Scientist: The target is a carrier domain-containing protein from Actinomycetes: MWSHGGRRENGVPESNVLDEVVRLIVEVVGEDVLVGIEITPATTFSDDLGLESIEFVALADRLRERYGDKVDLVAFLGEMDIDQIMAMTVGRLVDHIEARPVVSTG

The starting nanobody, numbered sequentially along its chain, is: QVQLQESGGGLVQAGGSLRLSCAASGNELGLVILGWYRQAPGKEREFVAAITLSGSTKYADSVKGRFTISRDNAKNTVYLQMNSLKPEDTAVYYCASGFNDYWGQGTQVTVSS

Folding the sequences together gives this model.
Amino acid sequence: MWSHGGRRENGVPESNVLDEVVRLIVEVVGEDVLVGIEITPATTFSDDLGLESIEFVALADRLRERYGDKVDLVAFLGEMDIDQIMAMTVGRLVDHIEARPVVSTG
Amino acid sequence: QVQLQESGGGLVQAGGSLRLSCAASGNELGLVILGWYRQAPGKEREFVAAITLSGSTKYADSVKGRFTISRDNAKNTVYLQMNSLKPEDTAVYYCASGFNDYWGQGTQVTVSS
């Protein structure tokens, strides 16, 4: 059951995808742009962060470097309709990265 | 970086047709969504149509059934086929990409009655 400590999750590197994505967003956009903004899973790239395509490309490149070629954001976005892409949240991206391709025997 | 170049604008009589083209180049992530916006004098820029790399489309209600967006992924070119044109369609038409942070310079469409 959920621990009140909450901090135990720091001991699991792959459970830190949100923290890594947030860190990379800050690196790409710059901390001056993010003054007064807390990035959460509900934060949208377009409306909340105002992320431009060049910044999203830089983020995608860093994610591919960190998590490998399995991070294919062109394919990920290509599965969404336009409304879904324009409303995409940080959490949606984190979920995509955490949902590693699992080759089920069968 | 994404670069966008519109063409195909012009003067046309009401009821007529026009086809706009937008040649796009640049980073593939910025080209996943391509679309068209328009701006009439004294009005806010408004959405017209968009298309994804996989062919999913969206249209403004005011153009549904009259305009068709398409793309040629091999050429990275987006088209807007505009039929049954009305004077109200008169505007500068802009090609846009990604999170709408890249825009072409626009092409004028003028529909005379």

Colleague: All structures and binding effects here are computed predictions, not measurements.

Scientist: Rate T52Y+K58H for predicted binding: helps, hurts, or neutral?

Colleague: It hurts badly, and no reliable pose emerges. Both original CDR2 residues touch the target's I82, and K58 forms a salt bridge with its D83. Tyrosine may crowd the site, and mostly uncharged histidine would weaken the bridge, but their effects can't be separated.

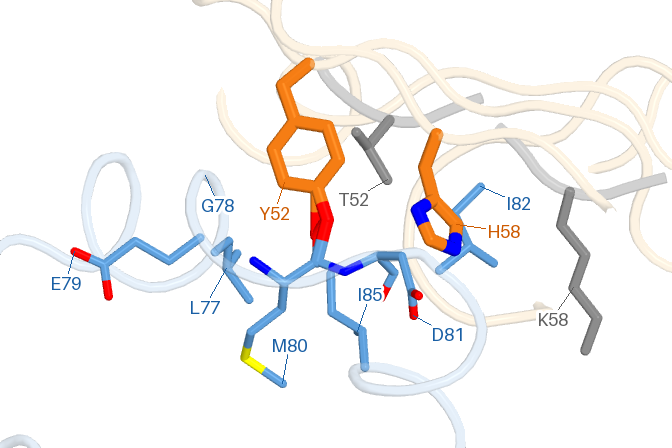
T52Y+K58H near the target's I82 and I85, with old side chains gray, new ones orange and target residues blue. These views use one predicted model apiece and draw its polar contacts as dashes; the description keeps to bonds found in a majority of the models.

Scientist: Which direction does predicted binding move with N100G?

Colleague: It stays flat. Neither residue at this CDR3 position makes lasting contact with the target, so we keep the starting design.

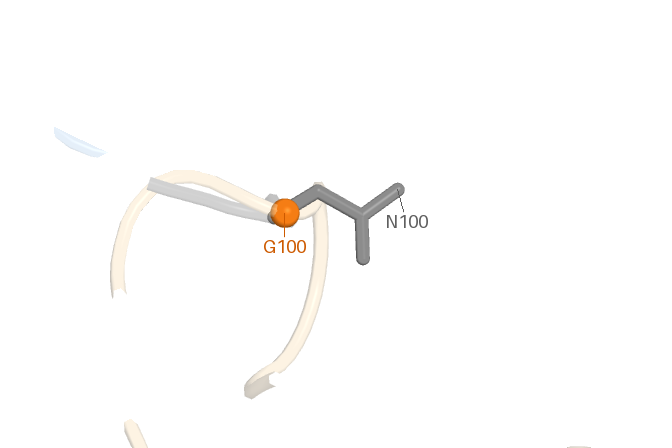
N100G, with the old binder overlaid on the new pose and no target residue close enough to show.

Scientist: Up, down, or flat: modelled binding after T52V?

Colleague: Flat, so it isn't kept. Valine swaps threonine's hydroxyl for a methyl and touches the target's I85 as well as I82, without evident benefit.

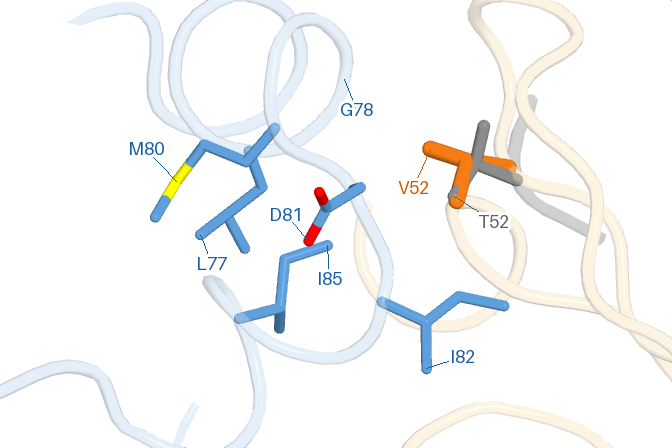
T52V beside the target's I82 and I85.

Scientist: Is the E28D+D101I variant predicted to move binding up, down, or neither?

Colleague: Far down, with no dependable pose. In CDR1, E28 rests on the target's V74. In CDR3, D101 hydrogen-bonds to the side chain and backbone of the target's S53. Isoleucine's side chain can't make those bonds, though the shorter acid at 28 may also contribute.

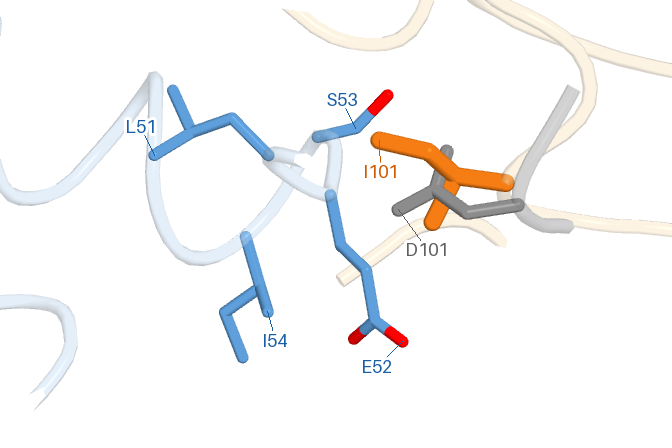
D101I, overlaid on the earlier pose, near the target's E52 and S53.

Scientist: If we introduce L29Q+T57S, should we expect the binder to improve?

Colleague: No, expect a steep decline and an uncertain pose. The binder's L29 nestles among the target's F56, V57, L73 and V74, whereas T57 in CDR2 only grazes its I82. A polar amide in that hydrophobic patch is the likelier culprit.

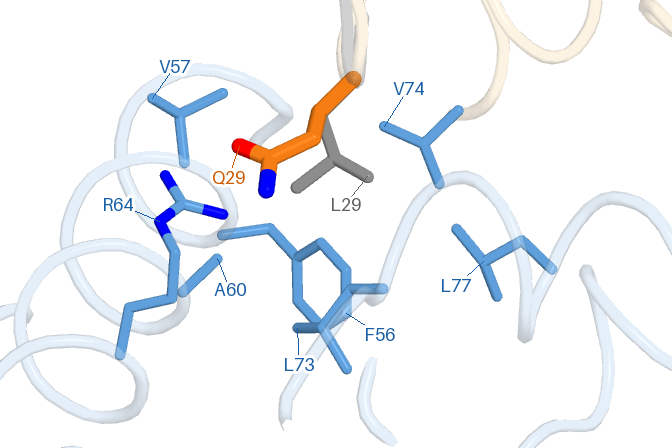
L29Q, overlaid on the earlier pose, near the target's F56, V57, L73 and V74.

Scientist: Does S54T+Y102M help, hurt, or leave predicted binding alone?

Colleague: It's neutral, and isn't adopted. Either residue at binder position 54 just brushes the target's G78. Methionine loses Y102's contact with the target's S53, and the binder's E28 leaves V74, suggesting neither contact is essential.

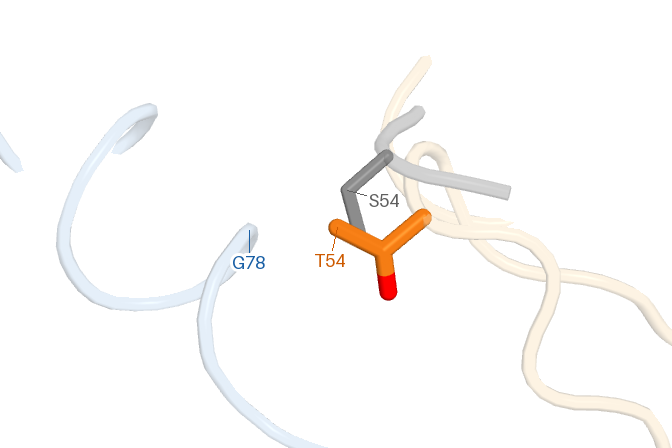
S54T beside the target's G78.

Scientist: Which way does modelled binding go with G98L+D101E?

Colleague: Nowhere, so the starting design stays. Both new CDR3 residues lack stable contacts, and D101's hydrogen bonds disappear. However, the pose shifts and the binder's N100 meets the target's S53, which may compensate.

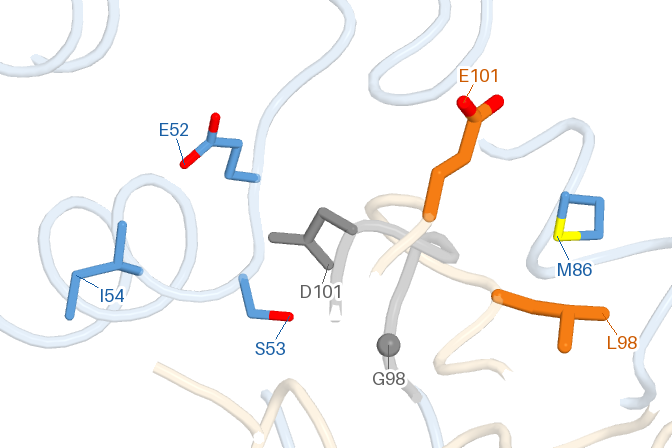
G98L+D101E near the target's E52, S53 and M86.

Scientist: Up, down, or flat for predicted binding after E28L+T52S?

Colleague: Up, and this becomes the current lead. Leucine keeps position 28 against the target's V74, while serine only skims its M80, I82 and I85. The binder's I33 now also reaches I82 and M86, and its S54 hydrogen-bonds to M80's backbone. A smaller residue at 52 may let its neighbors settle closer, but neither substitution is isolated.

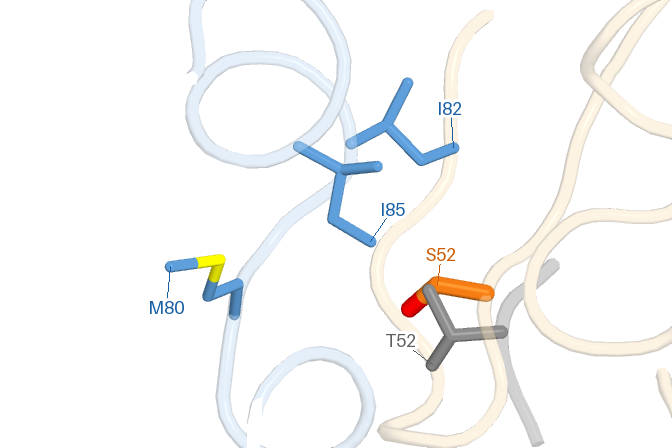
T52S beside the target's M80, I82 and I85.

Scientist: How does L53F+F99M affect computed binding: up, down, or flat?

Colleague: Down. Either residue at binder position 53 lies against the target's G78. At 99, methionine keeps the target's E52 but trades S53 and M86 for F56. Losing the aromatic ring may matter, although the added bulk at 53 could too.

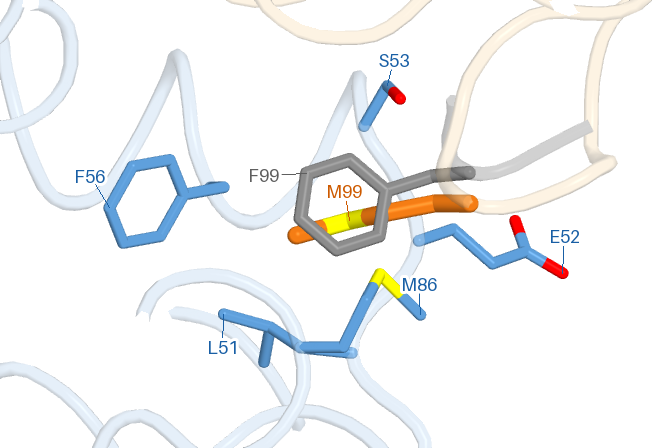
F99M near the target's E52, F56 and M86.

Scientist: Should we expect L29T to improve the binder?

Colleague: No, expect a decline. Leucine's packing against the target's F56, V57, L73 and V74 shrinks to a glancing touch on V57. Threonine is probably too short and polar to fill the patch, which fits the glutamine round.

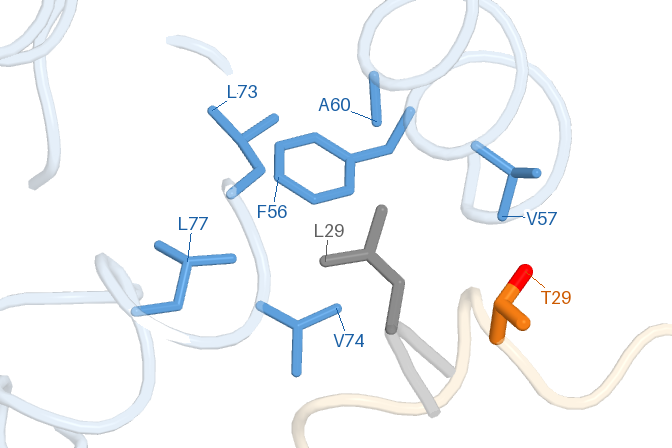
L29T facing the target's F56, V57, L73 and V74.

Scientist: Rate G30L in the predictions: helps, hurts, or neutral?

Colleague: It helps, and joins the current lead. Glycine makes no lasting contact, whereas leucine lies against the target's S53 and V57, plausibly extending CDR1's hydrophobic surface. The binder's F99 also gains contact with the target's L51 and a backbone hydrogen bond to S53.

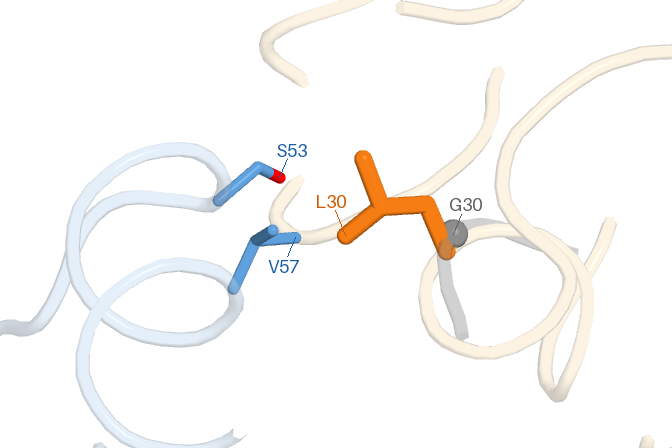
G30L beside the target's S53 and V57.

Scientist: Which direction does predicted binding take with I51L+S54Q?

Colleague: Downward. Binder position 51 grazes the target's I82 either way. Glutamine leans on the target's G78 but loses serine's hydrogen bond to the M80 backbone, perhaps because it is too long. The binder's L53 also leaves G78.

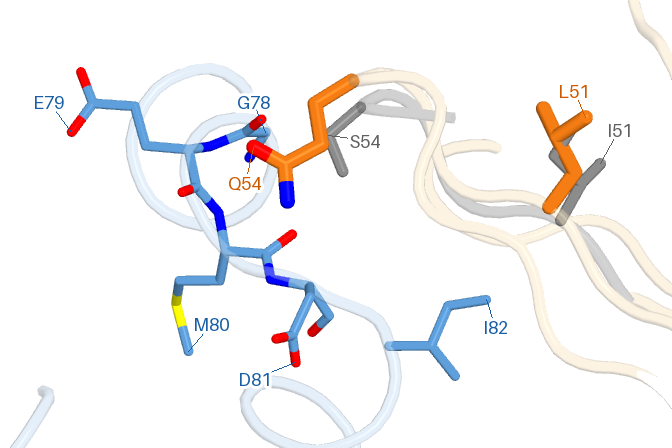
I51L+S54Q near the target's G78, M80 and I82.

Scientist: Up, down, or flat: computed binding after L30P+I51F?

Colleague: Sharply down, with no trustworthy pose. Proline replaces the leucine covering the target's S53 and V57 and may distort CDR1. Phenylalanine, at a position scarcely reaching the target's I82, could instead disturb the nanobody's own packing.

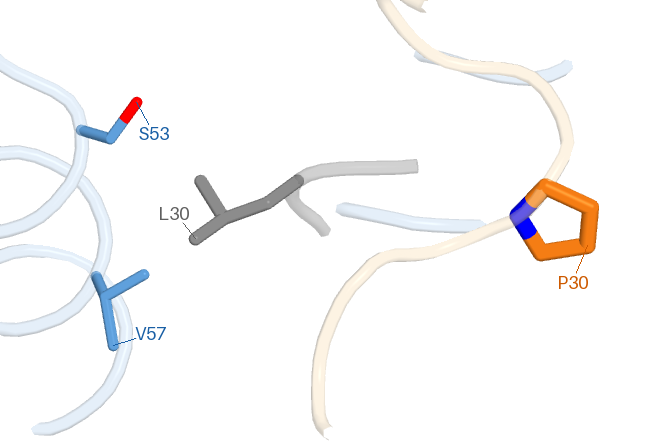
L30P, overlaid on the earlier pose, near the target's S53 and V57.

Scientist: Does the L30Y variant send predicted binding up, down, or neither?

Colleague: Down. Tyrosine keeps the target's S53 and V57 and adds I54, but the binder's I33 loses I82. The larger ring may nudge the binder out of register, so an extra contact need not help.

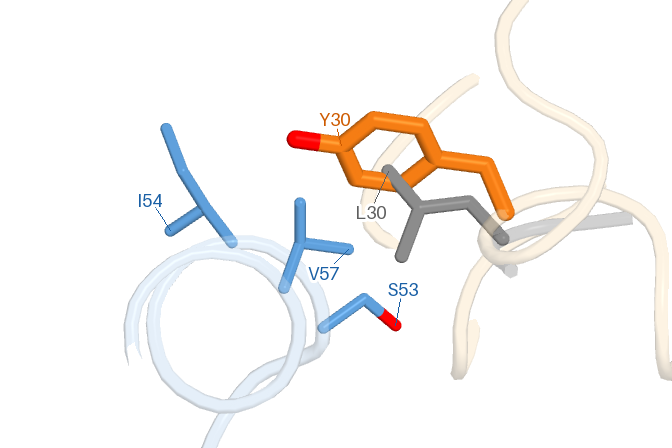
L30Y beside the target's S53, I54 and V57.

Scientist: If we introduce L30S+D101N, should we expect an improvement?

Colleague: No, expect a large drop. Serine hardly reaches the target's S53 and V57, and asparagine loses D101's hydrogen bonds to S53, merely brushing E52. The binder's F99 and Y102 shed contacts too. Weakening two loops' hold on one helix probably explains it.

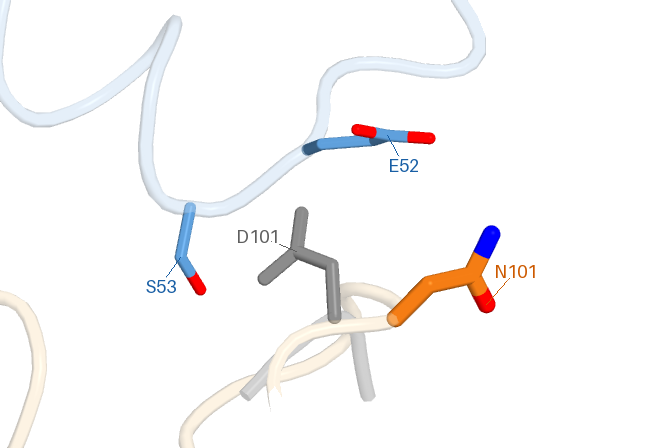
D101N near the target's E52 and S53.

Scientist: Is I51L alone predicted to help, hurt, or be neutral?

Colleague: Neutral, so the current lead stands. Leucine makes the same faint contact with the target's I82. That points to S54Q as the likely cause of the earlier pair's decline.

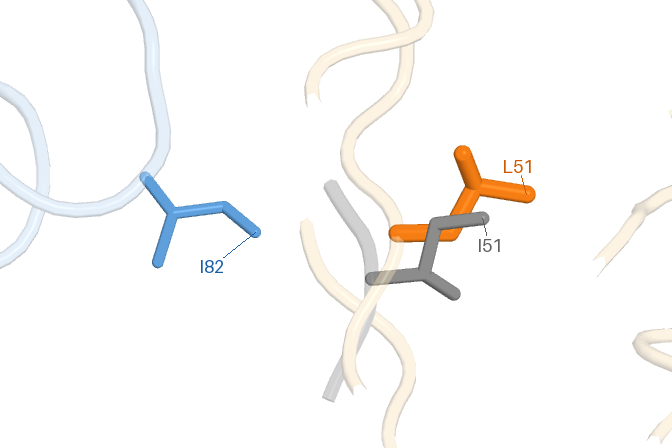
I51L beside the target's I82.

Scientist: Which direction does modelled binding move with L28E+F99Y?

Colleague: Upward, and both enter the current lead. The restored glutamate, like leucine, only skims the target's V74. Tyrosine gives up phenylalanine's contacts with the target's L51, E52, S53 and F56 to rest on M86. The binder's N27 regains V57, and its I33 regains M86. These contacts don't clearly explain the gain or show which substitution drives it.

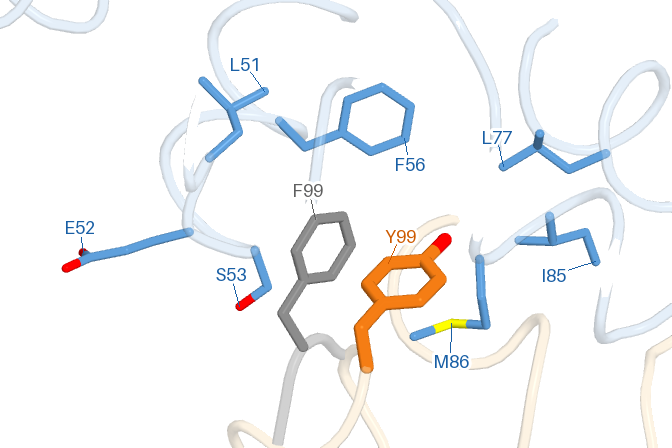
F99Y near the target's E52, F56 and M86.

Scientist: Up, down, or flat: predicted binding after I33F+S52N?

Colleague: Far down. Phenylalanine touches the target's I82, I85 and M86, as isoleucine does. Asparagine hydrogen-bonds to M80's backbone, but the binder's S54 and S56 lose their bonds to the backbones of M80 and I82. The added bulk of either substitution may displace CDR2.

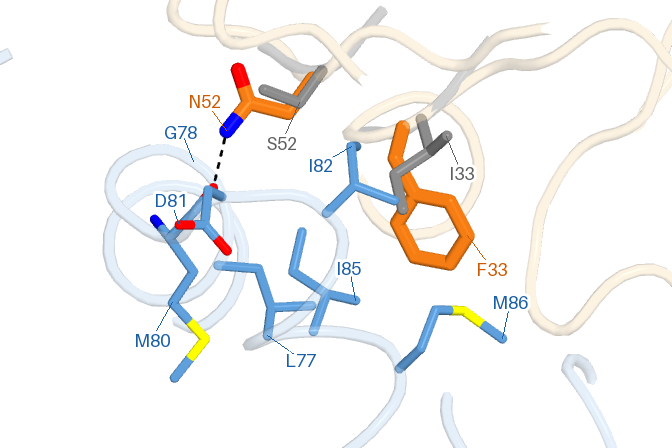
I33F+S52N near the target's M80, I82, I85 and M86.

Scientist: Which design comes out best overall?

Colleague: The one carrying G30L+T52S+F99Y, with position 28 back to glutamate. It has a confidently modelled interface and is predicted to bind far better than the start: QVQLQESGGGLVQAGGSLRLSCAASGNELLLVILGWYRQAPGKEREFVAAISLSGSTKYADSVKGRFTISRDNAKNTVYLQMNSLKPEDTAVYYCASGYNDYWGQGTQVTVSS

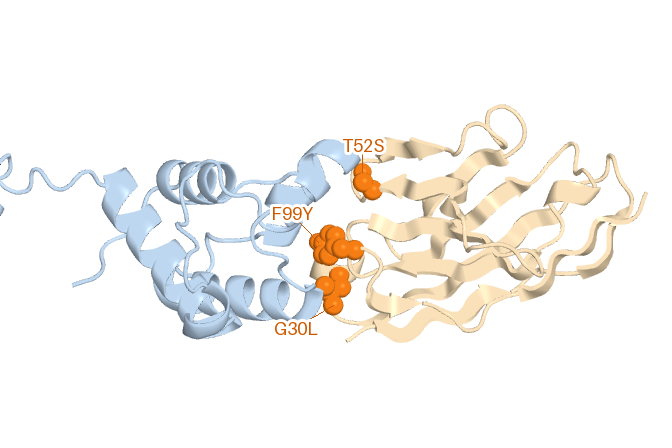
The final complex, with the target pale blue, the binder pale orange and side chains that differ from the start as orange spheres.

Scientist: What does this target want from a binder?

Colleague: The predictions favor well-sized hydrophobic side chains on two patches. The binder's L29 fills the one formed by the target's F56, V57, L73 and V74, with L30 alongside on S53 and V57. The binder's I33 covers the other, at I82, I85 and M86, with Y99 also on M86.

Around these, they favor small serines at binder positions 52, 54 and 56, the latter two hydrogen-bonding to the target's backbone. The binder's K58 pairs with the target's D83, and its D101 bonds to S53, though neither is tested alone.

They argue against polar residues at 29, tyrosine at 30 and probably glutamine at 54. Proline or serine at 30, extra bulk at 33 or 52, and isoleucine or asparagine at 101 are also suspect, but appear only in paired substitutions.